The target is an L-rhamnose mutarotase from Lacipirellulaceae: MGAHYGPTNPSPEEQVASGVRRFASFVELVPEQEQQYRKMHAEVWPQVVAACKRANMRNYCIWIQEIGDKKYVFRHFEYTGSDPEADFAAVAEDPTIKEQWWPLTDGCMRPVPGTPADEMWREADLAMHLP

The starting design is a 94-residue minibinder: SSSEEKKEIKKSLEKLSNAELEKLYKELSKTAEKVSKKADKISKSIMESQEYMIKRLLKKLKSDDDSDEKAEKALRSYLAIFYFVVRENILFIN

Computed backbone of the complex, before any changes:
Amino acid sequence: MGAHYGPTNPSPEEQVASGVRRFASFVELVPEQEQQYRKMHAEVWPQVVAACKRANMRNYCIWIQEIGDKKYVFRHFEYTGSDPEADFAAVAEDPTIKEQWWPLTDGCMRPVPGTPADEMWREADLAMHLP
Amino acid sequence: SSSEEKKEIKKSLEKLSNAELEKLYKELSKTAEKVSKKADKISKSIMESQEYMIKRLLKKLKSDDDSDEKAEKALRSYLAIFYFVVRENILFIN
Repeated sequence: MGAHYGPTNPSPEEQVASGVRRFASFVELVPEQEQQYRKMHAEVWPQVVAACKRANMRNYCIWIQEIGDKKYVFRHFEYTGSDPEADFAAVAEDPTIKEQWWPLTDGCMRPVPGTPADEMWREADLAMHLP
Repeated sequence: SSSEEKKEIKKSLEKLSNAELEKLYKELSKTAEKVSKKADKISKSIMESQEYMIKRLLKKLKSDDDSDEKAEKALRSYLAIFYFVVRENILFIN
């Protein structure tokens, strides 16, 4: 009952060896806050953009989709660094992100079922990558 | 500034046990209920989201009875923001 790795689904070890890891995750969007969320992401603050770039994140995409009677946010980004724990911790400790950006975006989101209690976003497994 | 106030709150929370944090949360939640009725839409949504996350973390920490550093750090982070936003909104009661 595990993952199926192959030529177009790299194992975690193969992703590390390639120098690029891909992260995908999702969360419920609070309906009353959708326009706030969209407005914030139509013009992401320069300080937030800079913090993400310093953390070796690129091709950062966010999608919004209605499923049933709820809306969800899906995100994907590539990570090109060698120490994601340190890089993601630096993002989490950026004063603008920690004290302003994330509290505002957290107000727009709710974890979906199955999300670890200490996380807002639920991670999705990589199943396929075509260069 | 508000940045320095948030740092001071977080520093104070680092001194508290999980049981003391739960007691603080319960007291803050009562105040939050009062202030949220008059809070603006954004403040209300922040308070609701932080409270949701705090409750999930408190439940996890009580049921496992083990020390989970990641969960404890997250609890303090959410509670610090919750405390700050509640305090900022107290003026609207008076």

The target site combines helical residues, including E32, Q33 and a stretch from E93 to G107, with a loop running from M109 to M120. It offers many acidic side chains, along with nonpolar patches such as P103 and P111. Binder helix 3 extends from the target's E32 to this loop, helix 1 meets K98 and E99, and helix 4 reaches E93, P103, D118 and E119.

All structures and binding effects described here are predicted by computer, not measured in a laboratory. Each variant is built from, and compared with, the best design so far, called the incumbent. Changes always refer to binder residues.

The first variant, S77Y in helix 4, gives a large predicted gain. The serine has no lasting contact with the target, whereas the tyrosine lies against the target's K98 and hydrogen-bonds to its backbone. A long aromatic side chain with a polar tip probably bridges a gap that serine cannot. Elsewhere, binder S49 gains a hydrogen bond to the backbone of target M109, and binder S3 loses one to target E99. This variant becomes the incumbent.

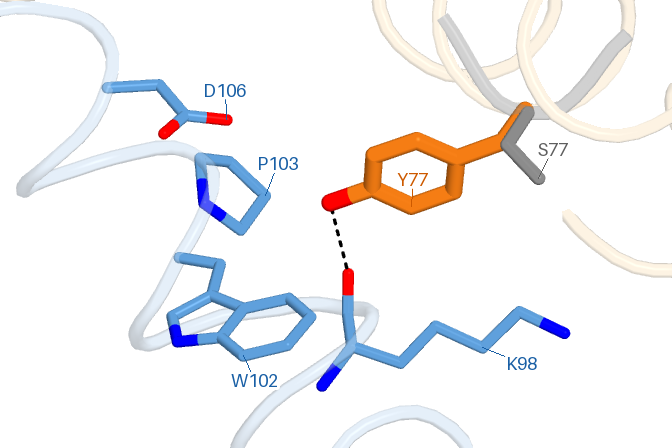
S77Y near target K98, W102, P103 and D106, with the old side chain in gray, the new one in orange and target residues in blue. Only one of the repeated predictions is pictured each time, with dashes for its possible hydrogen bonds; only those that persist from model to model count as bonds in the text.

R56W, in helix 3, produces a large predicted loss. The arginine rests against the target's P111 and A117 and hydrogen-bonds to the backbone of T115, P116 and E119. With tryptophan, the binder cannot be placed reliably on the target. A rigid ring system is presumably a poor substitute for a flexible side chain ending in several hydrogen-bond donors.

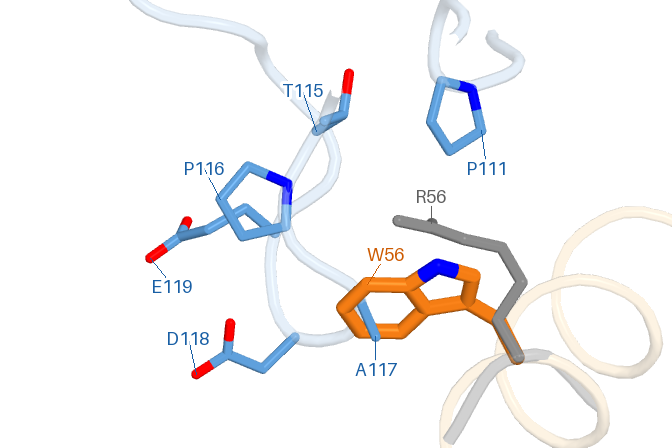
R56W laid onto the earlier design's pose, with target P111 and T115 through E119.

Pairing K10M in helix 1 with Y77W leads to a predicted loss. Methionine removes a positive charge near the target's K98 but makes no stable contact of its own. Tryptophan keeps both interactions with K98 and also touches target W102, while binder S49 loses its bond to target M109. Less repulsion and more contact might seem favorable, so the contacts do not readily explain this result.

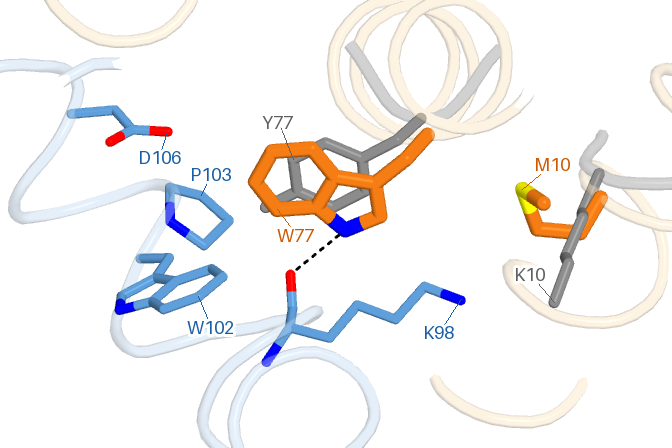
Y77W and K10M, with target K98, W102, P103 and D106.

A large predicted loss follows from K6R, E48L and L57F together. In the incumbent, K6 in helix 1 lies against the target's E99 and bonds to its backbone. On helix 3, E48 grazes target R110, and L57 sits against A117 and D118. The variant has no dependable modelled position, so the damage cannot be traced to any one change.

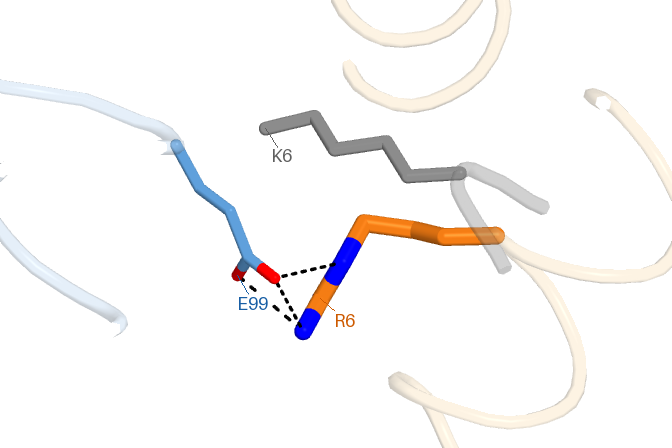
K6R beside target E99.

With R56N, the result is a large predicted loss. Asparagine can donate hydrogen bonds, but here it makes none to the target loop and only brushes A117. Binder I42 also loses contact with target Q36, although S3 regains its bond to target E99. Polarity without arginine's reach appears insufficient.

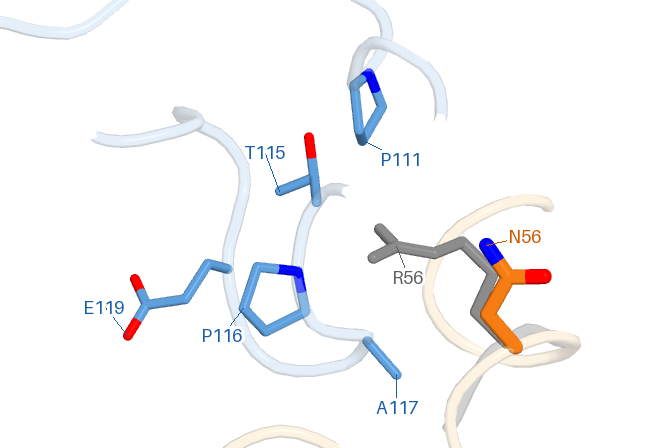
R56N, with target P111, T115, P116, A117 and E119.

R56V carries a large predicted loss, and the binder's placement becomes uncertain. Valine is short and has no side-chain donors, so it cannot reproduce arginine's bonds to the target backbone, which is the likely difficulty.

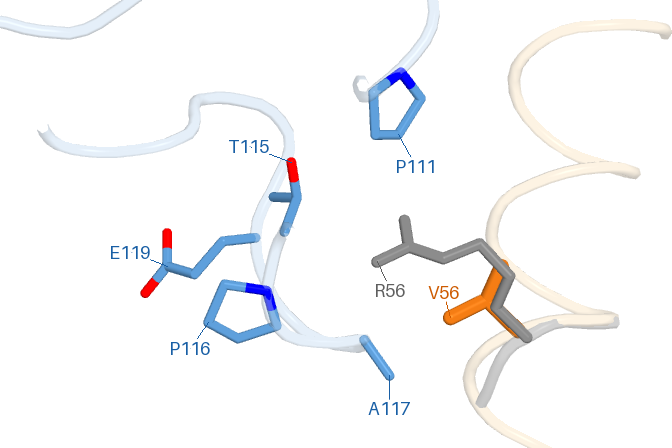
R56V laid onto the earlier design's pose, with target P111, T115, P116, A117 and E119.

The next variant combines K6P, I42K and K70E, for a large predicted loss. Proline gives up the lysine's contacts with target E99 and may distort helix 1. Position 42, in helix 3, trades contact with target Q36 for L104. Position 70, in helix 4, only skims target D118 before and after, but now brings a negative charge toward an acidic loop. Any of these could contribute.

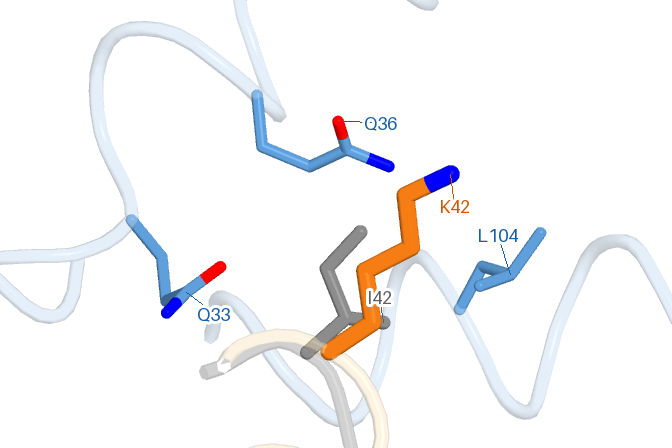
I42K among target Q33, Q36 and L104.

K41H, K73Y and Y78F together give a predicted loss. In helix 3, K41 lies against the target's E32 and bonds to its backbone, whereas histidine just reaches Q33. In helix 4, tyrosine at 73 replaces a salt bridge to target E93 with a hydrogen bond, and position 78 remains marginal to target D106. Removing two lysines that face glutamates may weaken the electrostatic match.

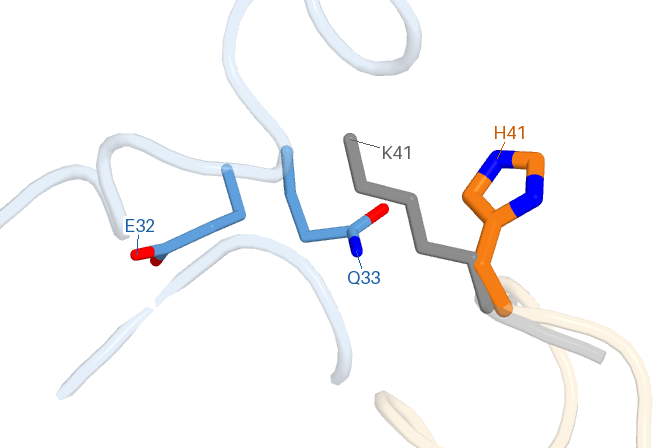
K41H near target E32 and Q33.

For K10P, K41V and K73F, the outcome is a large predicted loss. Valine gives up the contacts with target E32, and phenylalanine cannot form the salt bridge to target E93. Proline makes no lasting contact and may disturb helix 1. Effects also appear at unchanged positions: binder K6 no longer rests on target E99, and Y77 loses its bond to the backbone of target K98.

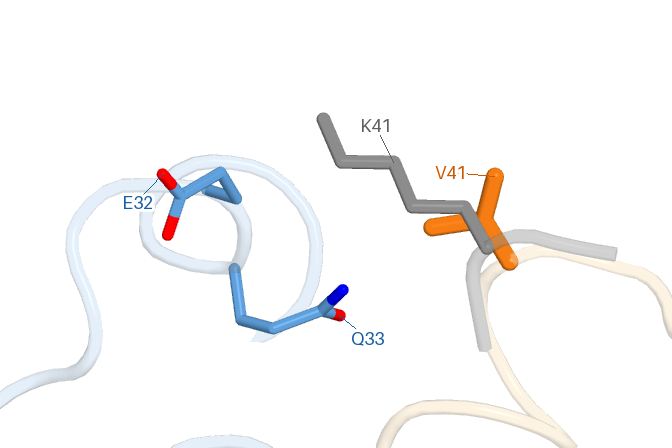
K41V near target E32 and Q33.

I46L, in helix 3, causes a large predicted loss. Isoleucine contacts both P103 and L104 of the target, while leucine retains only P103. Binder S45 also loses contact with target G107, and R56 loses its bond to the backbone of target E119. Since the two side chains are isomers, the likely cause is shape: moving a branch may alter how the whole helix sits.

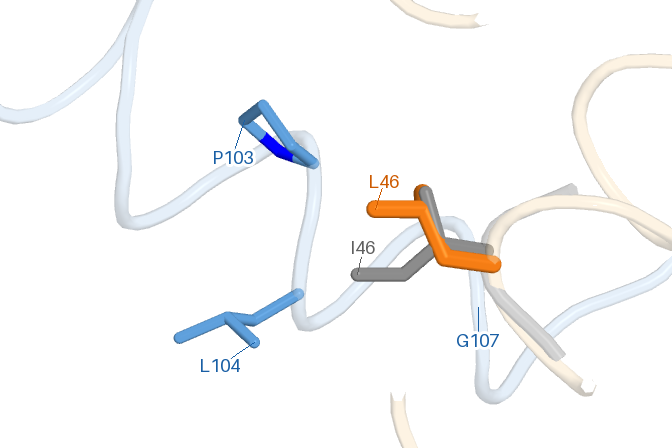
I46L, with target P103, L104 and G107.

R56D results in a large predicted loss, with no trustworthy model of the complex. Aspartate is short, lacks arginine's donors and places a negative charge near the target's D118 and E119. Repulsion may add to the problem, but the feature shared with tryptophan, asparagine and valine is an apparent inability to replace arginine's bonds to the loop.

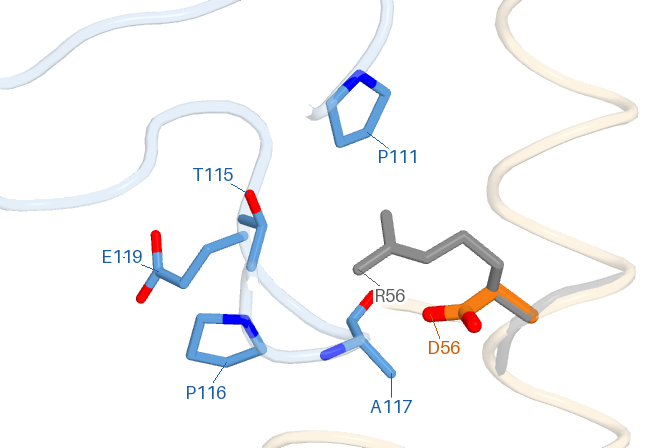
R56D laid onto the earlier design's pose, with target P111, T115, P116, A117 and E119.

Combining K41T, S45G and Y78R yields a predicted gain. Position 41 leaves target E32 and instead bonds to Q33 through its own backbone. Glycine at 45 gives up serine's hydrogen bond to target Q33 and keeps only faint contact with Q33 and G107. Arginine at 78 turns a marginal contact with target D106 into a salt bridge, a plausible benefit, though it is not tested alone. Binder K6 and I46 lose their packing against target E99 and P103, respectively. All three changes pass into the new incumbent.

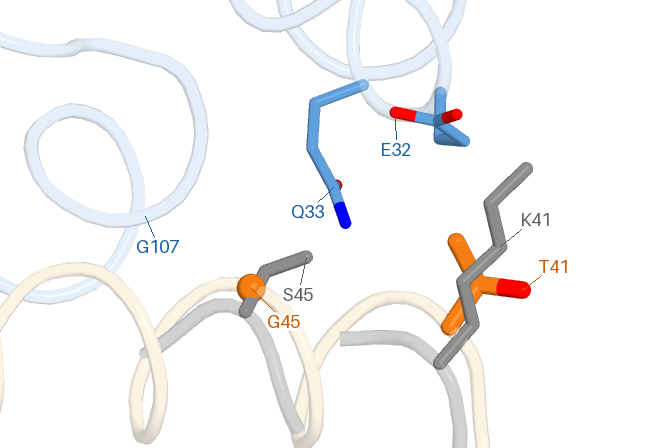
K41T and S45G, with target E32, Q33 and G107.

K10R with L57I brings a predicted gain. In this incumbent, K10 forms a salt bridge with target E99. Arginine keeps it and also lies against target K98, despite their like charges. Isoleucine at 57 keeps contact with target D118 but not A117. Along helix 3, I46 recovers target P103, Q50 bonds to target D106, and M53 reaches target E119. The pair may seat the binder more closely, and both changes are carried forward.

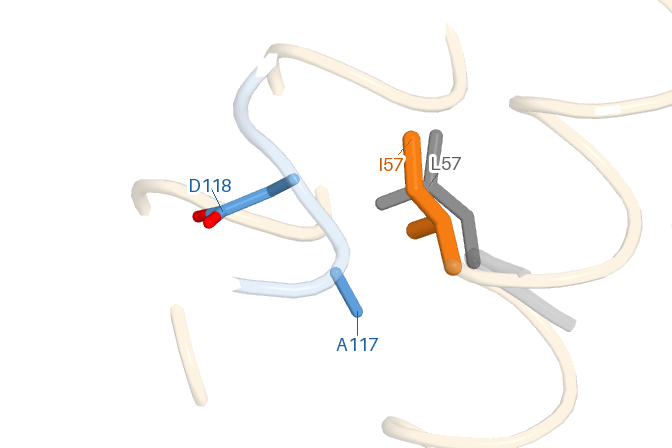
L57I beside target A117 and D118.

I42V and Y52I, both in helix 3, leave predicted binding about the same. Valine reduces the contact with target Q36 to a light touch, while isoleucine covers target R110 and P111 as tyrosine does. Binder E48 gains a salt bridge to R110, and S49 gains bonds to R110 and the M109 backbone. These may offset the looser packing, and position 52 seems not to need a ring. The incumbent stays.

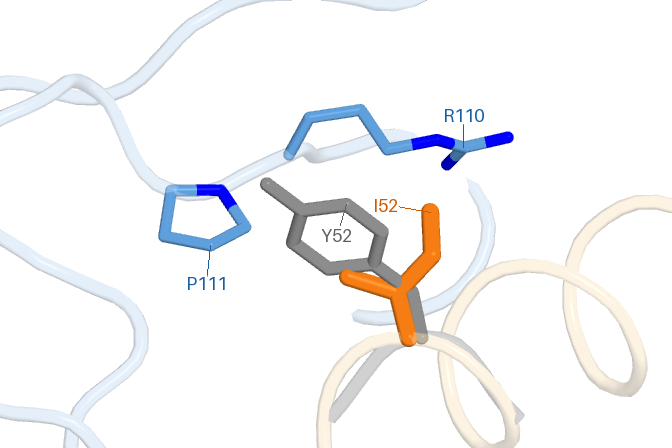
Y52I, with target R110 and P111.

K44R, in helix 3, makes essentially no predicted difference. Neither side chain engages the target consistently, and the charge is unchanged, so the incumbent is retained.

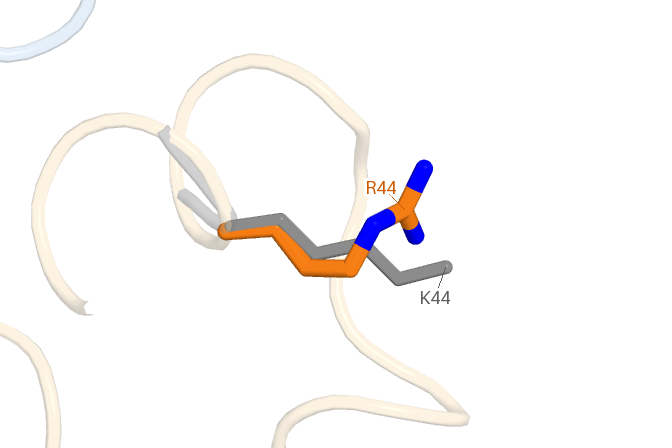
K44R, with no target residue close enough to be drawn.

T41K together with S67L gives a large predicted loss. In the incumbent, the backbone of T41 bonds to target Q33, while S67 lies in a binder loop without regular target contact. The variant's position on the target is too uncertain for contacts to explain the result.

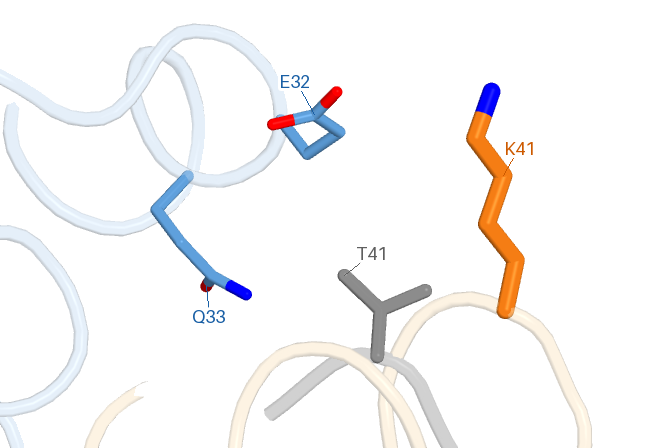
T41K laid onto the earlier design's pose, with target E32 and Q33.

The combination of E48K, M53Y and A71L shows a large predicted loss. Lysine at 48 puts a positive charge beside the target's R110. Tyrosine at 53 keeps methionine's contacts with target P111, E119 and M120 and adds bonds to the backbone of the latter two. Position 71, in helix 4, still touches target D118. However, binder I46 and Q50 lose target P103 and D106, respectively. Repulsion or added bulk may displace helix 3, outweighing the new bonds.

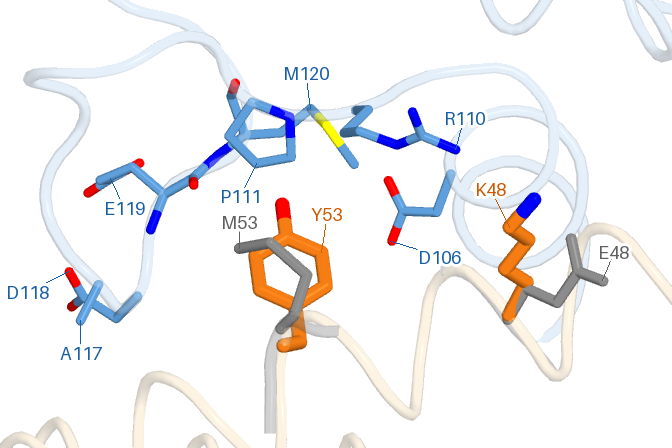
M53Y and E48K, with target D106, R110, P111 and A117 through M120.

With T41K, M47L and E48D, all in helix 3, predicted binding is little changed. Lysine preserves the bond from the binder backbone to target Q33, position 47 stays clear of the target, and aspartate grazes target R110 as glutamate does. Binder I46 adds contact with target L104. Lysine is thus tolerated at 41 here, which casts suspicion on S67L in the earlier pair without isolating it. The incumbent is kept.

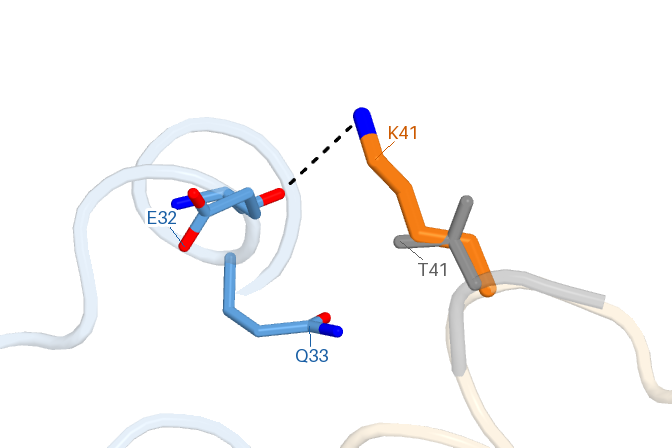
T41K near target E32 and Q33.

R10Q with R56A produces a predicted loss. Glutamine gives up the contacts with target K98 and E99. Alanine still touches target A117 but loses P111 and the bonds to the loop backbone, and binder Q50 releases target D106. New hydrogen bonds from binder S3 and K6 to target E99, and from S49 to target M109, apparently do not compensate. Neither change is adopted.

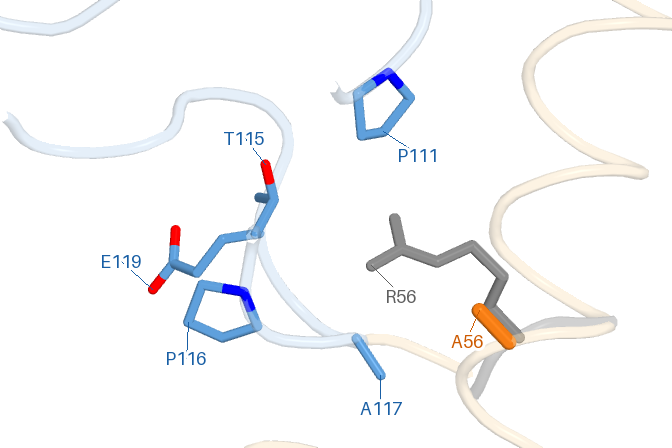
R56A, with target P111, T115, P116, A117 and E119.

The best design overall carries K10R, K41T, S45G, L57I, S77Y and Y78R. It shows a large predicted gain over the start, and its interface is modelled with confidence.

Its sequence is: SSSEEKKEIRKSLEKLSNAELEKLYKELSKTAEKVSKKADTISKGIMESQEYMIKRILKKLKSDDDSDEKAEKALRYRLAIFYFVVRENILFIN

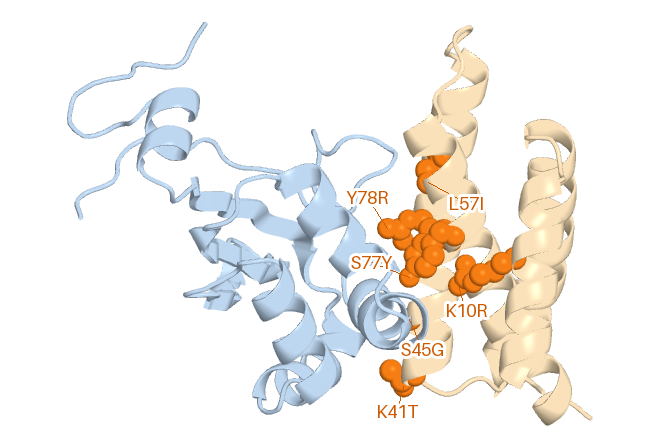
The final complex, with the target in pale blue, the binder in pale orange and side chains that differ from the start as orange spheres.

Against this target, the predictions favor three side chains most clearly, each supported by single changes. Arginine at binder position 56 reaches the backbone of the target loop at T115 and P116. Tyrosine at 77 lies against target K98 and bonds to its backbone. Isoleucine at 46 fits against target P103, where even leucine brings a large predicted loss.

With less certainty, because the changes come in groups, they favor positive side chains facing the target's acids: binder R10 at E99, K73 at E93, R78 at D106, and K70 at D118 and E119. Binder Y52 and M53 supply nonpolar contact around target P111, with isoleucine apparently acceptable at 52. Positions 41, 44 and 47 allow some variation.

The predictions argue against replacing R56 or I46, and they suggest avoiding proline in helix 1, positive charge at 48 beside target R110, and negative charge near the acidic loop. They also caution against adding bulk at 53 and 71 together, since new local contacts may come at the expense of the fit along the rest of the binder.